The target was a bacterial protein containing a thioredoxin-like fold, in which helices flank a central β-sheet. The site comprised two of its strands, the neighbouring helices and the loops between them.

Target sequence: MPLLSPQDEQVLTKHLSAMEKRVEVVLFSQAIGGGESGVVAKQVLDEVARLNDKITIVEKNFILDLDDRAKYGVDKSPAIVILSDGHYTRMRMFGAPTGYEFVGLVEAILIAGTGRVDLEEKTLEMLATVDKPTHIQVFSTPT

Starting design, a 72-residue minibinder: SEERTIIVKASGGDGIAPKIKKTVASKNLAVKSGLVFLFDLEFADADDDADIDADENATVVTSVEELLEALQ

A model of the two together, with the target as the first chain:
């Protein structure tokens, strides 16, 4: 049973038409013992990837692919890592990207695929002055 | 030498996550110009009650405005 409605696919296809760069979406999941979240994550990613050929899903085994896990700092499953034209964007998502979190996944793909963000010029000027390495963790609730 | 950590505790209904992605991604896009990637962005599992107390040095913010202030 598809997770995206035909209407959602139509809207998403239009947004994804702006893609200029190849986006690889790397999914770390467990073949055995991982529960439903890895299966749901794979289904969501497959449905999105069918809408634009610049999006490629790359599956990794959370248990066996230890070098790749270390490369991206992946310590939980399922995990999603975003590459743009082969470069690690330093964007990671954990858990199945469903419901409200799906919007975040699509935004990450579009940013990686277009190389553009819709931020005010004042904000961009301030961000250009930041020179400290920073890890940003976002914890969100449905409400 | 160590990366500073900012924890954003956001209500899902506020649209904060997309704004944070946009805010962080603008700096990471500089890699094509030869600038250094400074931001590492992690969206935590919605069911993960991250032990925020485990990182006593992390800055905790609850809005995009607070995030931008903390980045300065």
């Amino acid at each position: 049973m598809p997770l995206l409605s035909p209407q959602d696919e139509q809207v998403l296809t239009k947004h994804l038409s702006a893609m200029e760069k190849r986006v690889e979406v790397v999914l770390f999941s467990q073949a055995i013992g991982g529960g439903e979240s890895g299966v749901v994550a794979k289904q969501v990613l497959d449905e999105v990837a069918r809408l634009n050929d610049k999006i490629t899903i790359v599956e990794k085994n959370f248990i066996l692919d230890l070098d790749d896990r270390a490369k991206y700092g992946v310590d939980k499953s399922p995990a999603i890592v975003i590459l743009s034209d082969g470069h690690y964007t330093r964007m990671r998502m954990f858990g199945a990207p469903t419901g409200y979190e799906f919007v975040g996944l699509v935004e990450a793909i579009l940013i990686a695929g277009t190389g553009r963000v819709d931020l005010e010029e004042k904000t961009l000027e301030m961000l250009a002055t930041v020179d400290k390495p920073t890890h940003i963790q976002v914890f969100s609730t449905p409400t | 030498s160590e990366e500073r950590t900012i924890i954003v505790k956001a209500s899902g209904g506020d649209g904060i996550a997309p704004k944070i992605k946009k805010t962080v991604a603008s700096k990471n896009l500089a890699v094509k110009s030869g600038l250094v990637f400074l931001f590492d962005l992690e969206f935590a599992d919605a069911d993960d009650d991250a032990d925020i107390d485990a990182d006593e040095n992390a800055t905790v913010v609850t809005s995009v405005e607070e995030l931008l202030e903390a980045l300065q």

All structures and changes in binding described here were computed, and none was measured experimentally. Mutations always refer to the binder, and every residue numbered 76 or higher belongs to the target. The starting design laid two strands along target residues 133–141 and 90–94, with its first helix against the target's helices.

The first variant, K21→M, replaced a lysine in that helix which lay against G104 and hydrogen-bonded to its backbone. Predicted binding was improved, making this the running best. Methionine reached M91, G104, E107 and A108, and its uncharged chain probably suited this largely nonpolar patch. The binder's second strand also slid by two residues, so that V36 replaced L38 opposite T134.

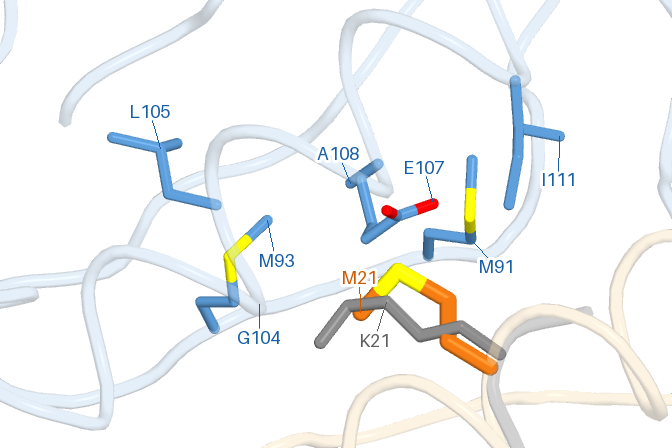
K21→M beside M91, G104, E107 and A108, with the old side chain gray, the new one orange and target residues blue. Only one of the repeated predictions is pictured each time, with dashes for its possible hydrogen bonds; some don't hold up in repeat predictions, and the text doesn't count them.

G13→N/L38→F/L68→V altered a loop glycine that grazed Y100 and T143, a strand leucine against R90, R92 and H135, and a second-helix leucine on T123 and M126. The modelled interaction got weaker. N13 settled against Y100 and T143, but F38 lost R92 and the shorter V68 lost T123; either loss may have outweighed the gain.

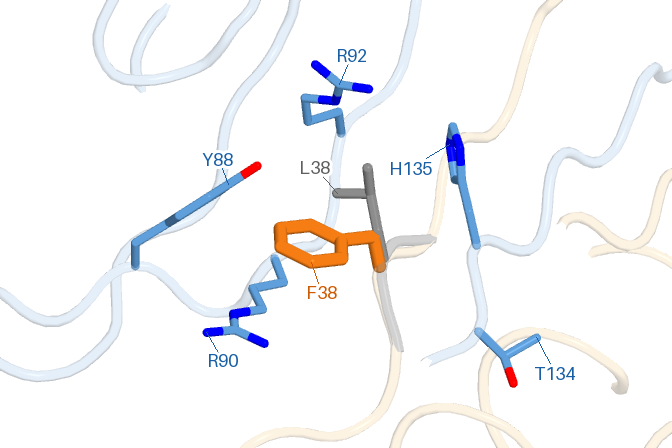
L38→F near R90, R92 and H135.

In E3→Q/P18→L/D40→Q, the original E3 formed a salt bridge with R90, P18 touched V103, and D40 formed a salt bridge with R92. Predicted affinity was lower. L18 leaned on E107, and both salt bridges disappeared, although Q40 still hydrogen-bonded to R92. Neutral amides were probably poorer partners for these arginines.

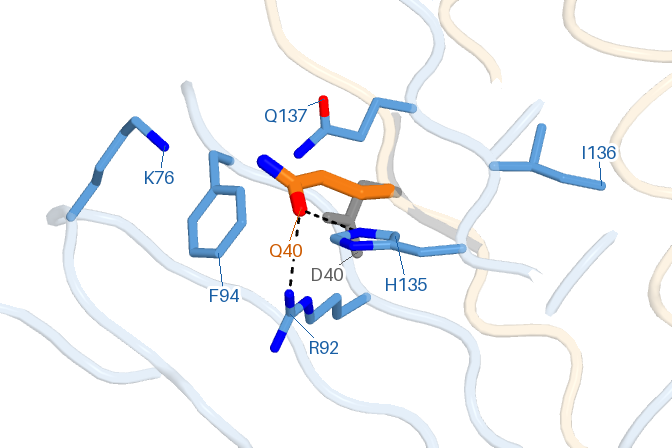
D40→Q near R92, F94, H135 and Q137.

I20→V/S26→A/F43→Y changed two first-helix residues, resting on V138 and V117 respectively, and a second-strand phenylalanine lying across residues 93–97 and E101. This variant was predicted to bind better and became the running best. V20 kept V138, A26 made only glancing contacts, and Y43 added a hydrogen bond to the E101 backbone. The hydroxyl was a plausible contributor, though it was not tested alone.

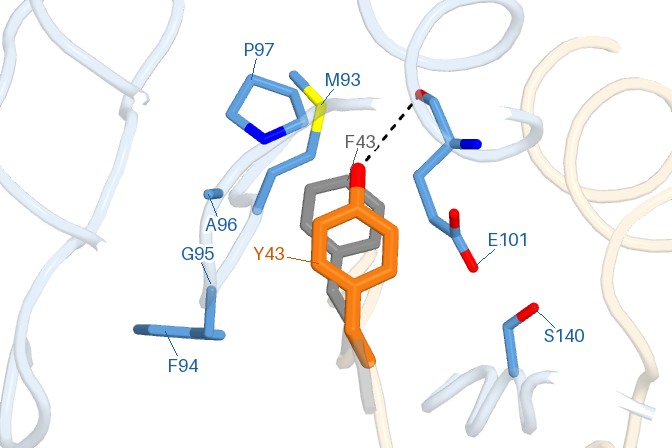
F43→Y near A96, P97 and E101.

S11→K/I16→L/N28→R involved a first-strand serine that brushed S140, T141 and T143, a helical isoleucine with no regular partner, and a helical asparagine bonded to the T89 backbone. Predicted binding was essentially unchanged, and the running best stood. K11 rested on T143, L16 still lacked a partner, and R28 exchanged the hydrogen bond for packing on T89, apparently an even trade overall.

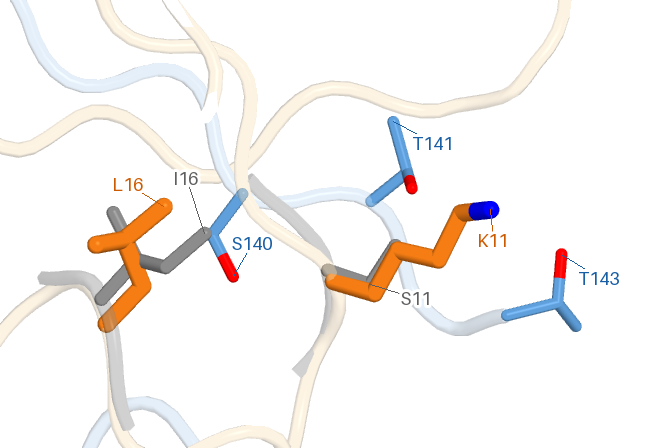
S11→K and I16→L, shown with S140, T141 and T143.

G12→V/K19→D/L38→F/Y43→S came next. G12 had paired with the T141 backbone, K19 touched L119, L38 lay on R90, R92 and H135, and Y43 covered A96, P97 and E101. Predicted affinity was much lower. V12 added contacts with Y100 and S140, but D19 left L119, F38 left both arginines, and S43 only skimmed F94. Losing the aromatic ring was probably part of the cost.

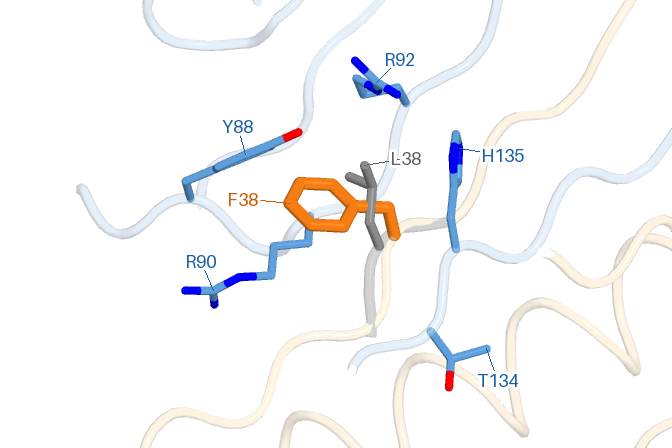
L38→F among Y88, R90, R92 and H135.

E2→K/L41→V/Y43→G changed a glutamate at the fringe of P133, a strand leucine against M93 and V138, and the same tyrosine. The modelled interaction became far weaker. K2 stayed peripheral, while the binder shifted and neither V41 nor G43 held a lasting contact. Shrinking two nearby side chains probably unseated this end of the strand.

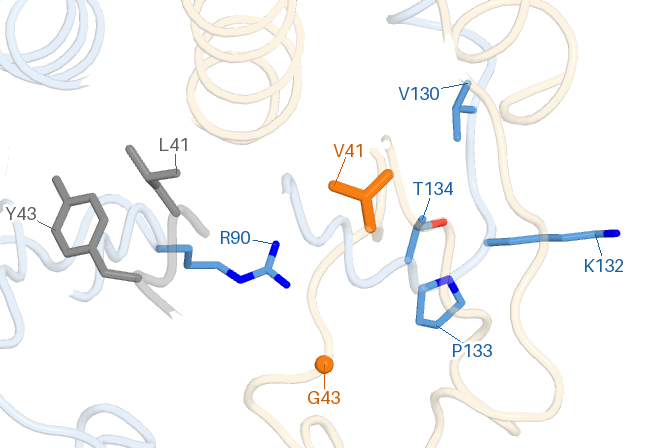
L41→V and Y43→G, with the old binder overlaid on the new pose and target residues R90, V130 and K132–T134 drawn.

D45→E lengthened a loop residue that only just reached P142. Predicted binding stayed about level, and the mutation was not kept. Glutamate was equally remote, so the extra methylene apparently had little to engage.

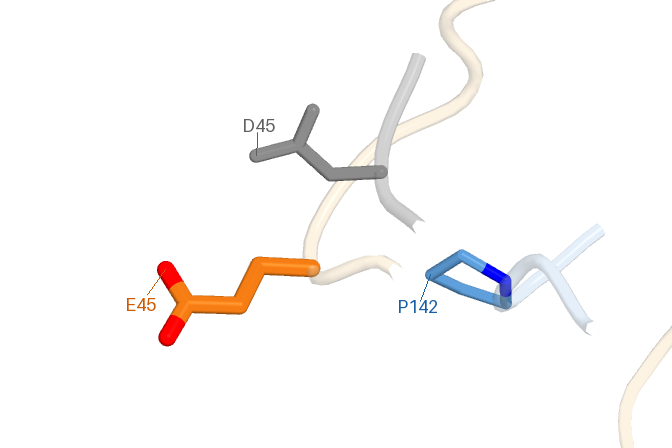
D45→E near P142.

Before K27→V/D40→N/L41→V, the helical K27 hydrogen-bonded to the backbones of L127 and V130, D40 engaged R92 and H135, and L41 lay against M93 and V138. The variant was predicted to bind worse. V27 could not make the lysine's bonds, N40 lost the salt bridge and H135, and V41 touched E101 instead of its nonpolar partners. Any of these could have been responsible.

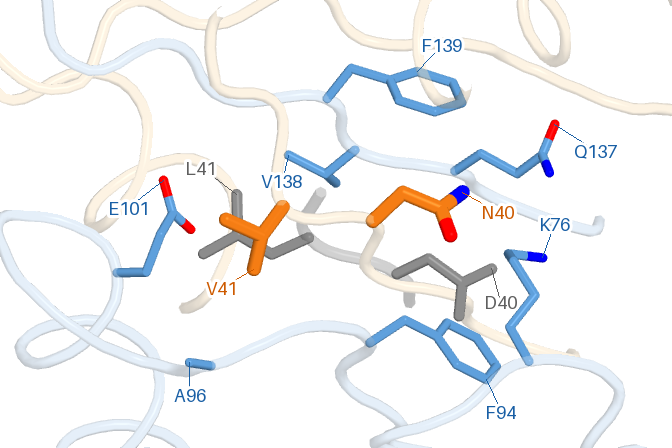
D40→N and L41→V near F94, E101 and V138, with the old binder overlaid on the new pose.

T23→L replaced a first-helix threonine resting on L127. Predicted affinity hardly moved, leaving the running best in place. Leucine reached L119 as well, but the binder lost contacts with I136, T123 and T134, perhaps cancelling the benefit.

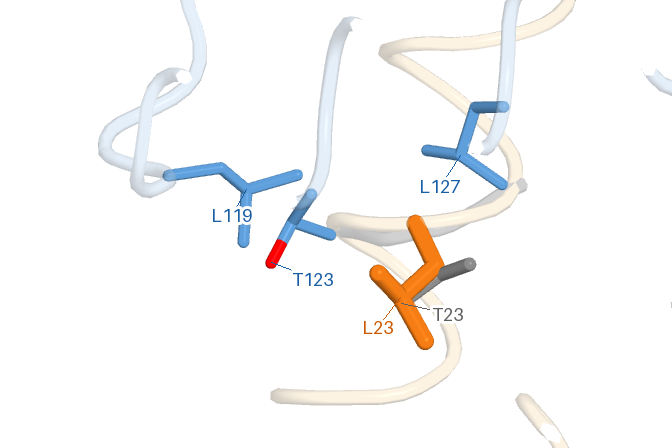
T23→L beside L119, T123 and L127.

E3→Q/A10→E/F37→L/D40→G changed a glutamate lying along residues 133–135, an alanine paired with F139 and T141, a phenylalanine nestled among L127, V130, T134 and I136, and the aspartate facing R92. Predicted binding was reduced. E10 gained a hydrogen bond to S140, but Q3 lost T134, L37 largely withdrew, and G40 paired two residues earlier along the target. Removing the ring and the charge may have let the second strand slip.

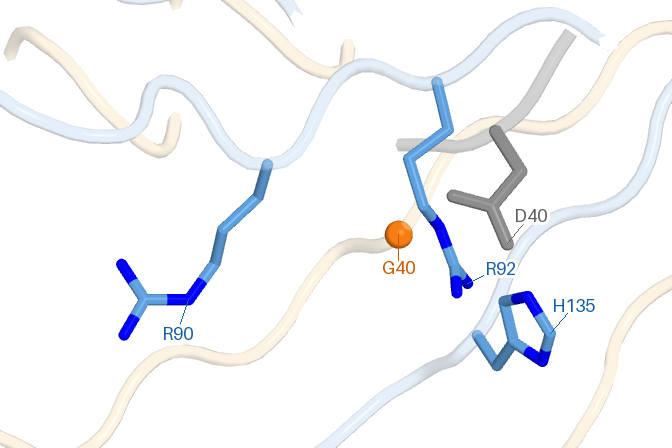
D40→G near R90, R92 and H135, with the old binder overlaid on the new pose.

In P18→Q/F39→L/D45→E, the proline had grazed V103 and E107, the second-strand phenylalanine touched M91 and V138, and the aspartate brushed P142. The modelled interaction got stronger, and all three mutations entered the running best. Q18 hydrogen-bonded to E107, while L39 fitted against M91 and I136. E45 remained peripheral and had made no difference alone, so the other two were the likelier causes.

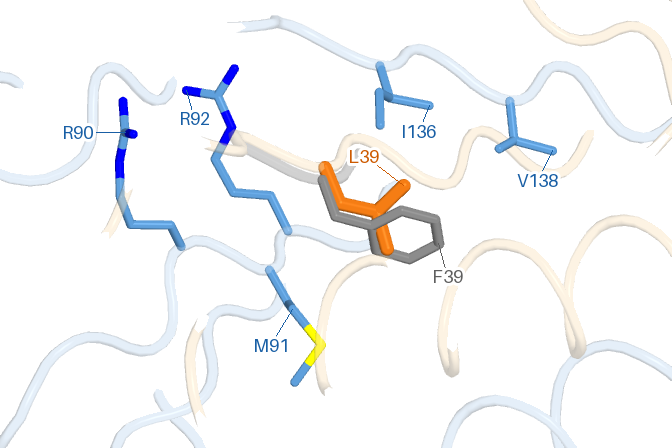
F39→L among M91, I136 and V138.

Q18→E/T23→L/N28→R/V31→S changed the glutamine bonded to E107, the threonine on L127, the asparagine bonded to T89 and a loop valine on A128. Predicted affinity was higher, giving a new running best. E18 lay against V103 and E107, L23 spanned L119 and L127, R28 rested on T89, and S31 had no stable partner. These contacts did not readily explain the gain: E18 sat beside a like charge, and L23 alone had been neutral.

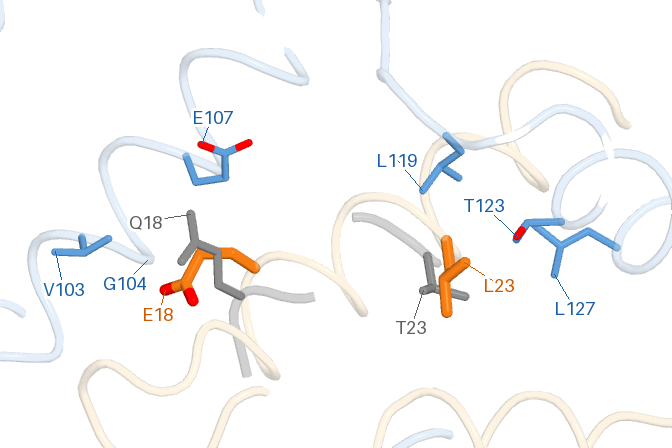
Q18→E and T23→L near V103, E107, L119 and L127.

I6→Q replaced a first-strand isoleucine that touched T134 and paired through its backbone with H135 and Q137. Predicted binding was about the same, and isoleucine was retained. Glutamine lost T134 but kept the pairing, suggesting that the backbone mattered more here than the side chain.

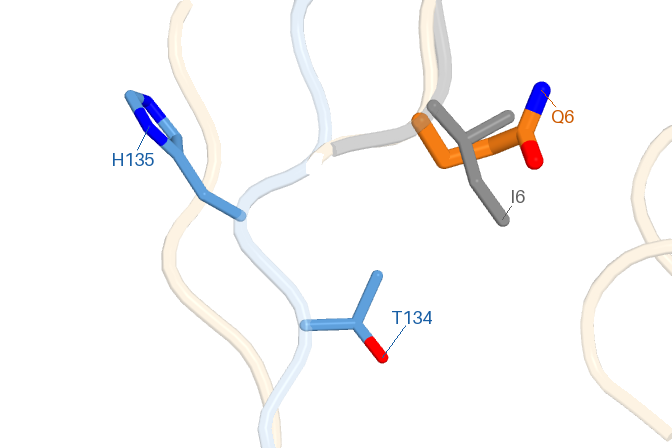
I6→Q beside T134 and H135.

K9→I/E18→L/A46→V/I52→S altered a strand lysine skimming F139, the glutamate on V103 and E107, a loop alanine near T141 and P142, and a loop isoleucine against F139. The variant was predicted to bind worse. I9 stayed marginal, L18 kept only E107, and V46 and S52 made no sustained contact. Uncovering F139 may have hurt, as may the loss of the salt bridge between the binder's K22 and E107.

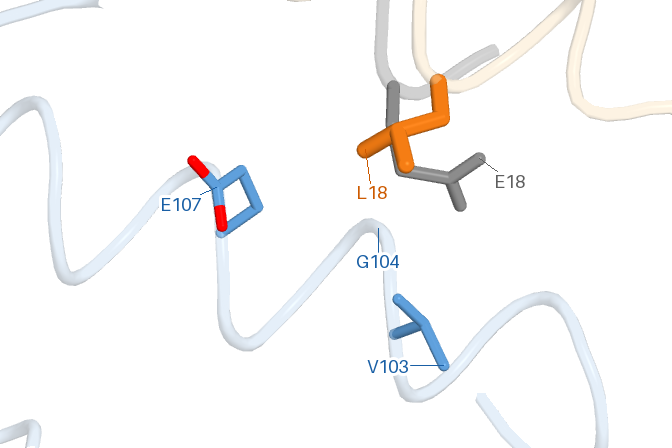
E18→L near V103, G104 and E107.

R28→N/L39→F/Y43→F restored three starting residues. R28 had touched T89, L39 touched M91 and I136, and Y43 now lay among M93, Y100, E101 and S140. The modelled interaction weakened. N28 scarcely reached T89, F39 exchanged I136 for V138, and F43 moved toward residues 94–97. This supported the three earlier substitutions as a group without separating their effects.

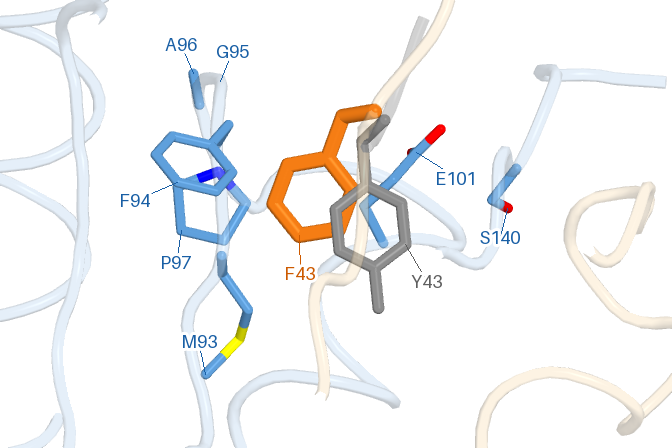
Y43→F near M93, P97, E101 and S140.

L39→W enlarged the side chain sitting between M91 and I136. Predicted binding was sharply reduced. Tryptophan lay against M93 and V138 instead, the backbone pairing with R90 was lost, and the binder's F37 left L127. The indole was probably too bulky for the space and displaced the strand.

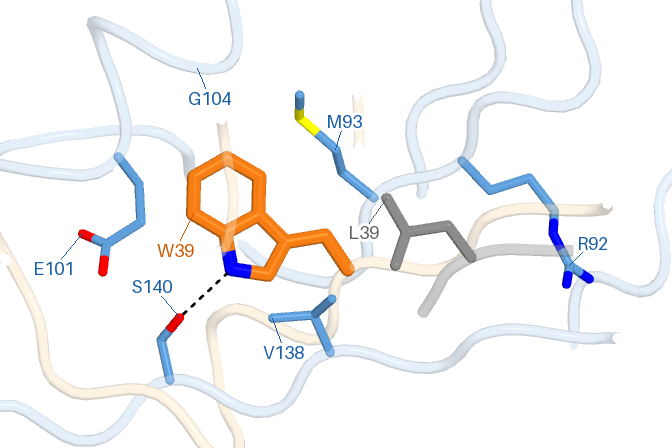
L39→W near R92, M93 and V138, with the old binder overlaid on the new pose.

F37→Y/Y43→L/E45→D/L68→M changed the phenylalanine among L127, V130, T134 and I136, the tyrosine among M93, Y100, E101 and S140, the glutamate near P142, and the leucine on T123 and M126. Predicted affinity was far lower. M68 kept its partners and D45 had none, but Y37 packed only against V130, and L43 only against G95 and E101. A hydroxyl in a nonpolar pocket and the missing ring at 43 were the likeliest causes.

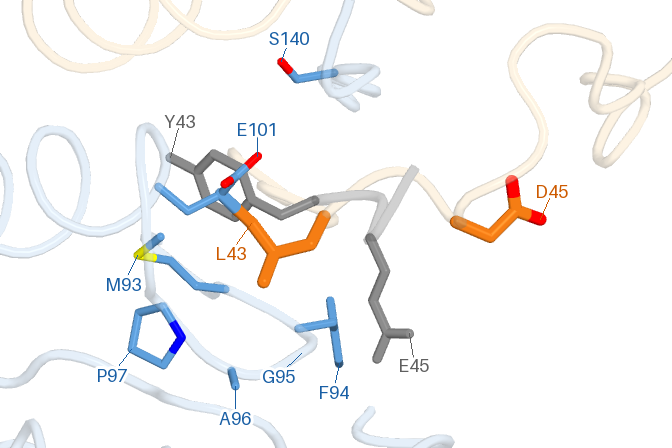
Y43→L and E45→D, shown with M93, G95, E101 and S140.

The best design overall was therefore the one produced by Q18→E/T23→L/N28→R/V31→S. It differed from the start by P18→E/I20→V/K21→M/T23→L/S26→A/N28→R/V31→S/F39→L/F43→Y/D45→E and was predicted to bind far better, with a confidently modelled interface.

Final sequence: SEERTIIVKASGGDGIAEKVMKLVAAKRLASKSGLVFLLDLEYAEADDDADIDADENATVVTSVEELLEALQ

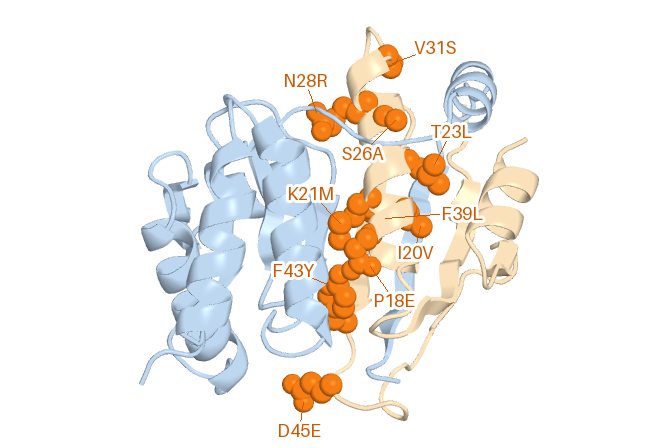
The final complex, with the target pale blue, the binder pale orange and side chains that differ from the start as orange spheres.

The predictions favored a binder whose strands, at residues 4–12 and 35–44, paired with the target's backbone and carried closely fitted side chains. The clearest evidence came from single mutations: methionine outperformed lysine at 21, facing M91 and A108, and leucine far outperformed tryptophan at 39, between M91 and I136. Combined mutations pointed less firmly to phenylalanine at 37 against L127 and V130, leucine at 38 against R90 and R92, aspartate at 40 opposite R92, leucine at 41 against M93 and V138, and tyrosine at 43 beside E101. Polar residues at 18 accompanied predicted gains, while positions 6, 23 and 45 tolerated the single substitutions tried. The changes to avoid, by these predictions, were crowding position 39, removing the charge at 40, shrinking 41, and replacing the aromatic side chains at 37 and 43.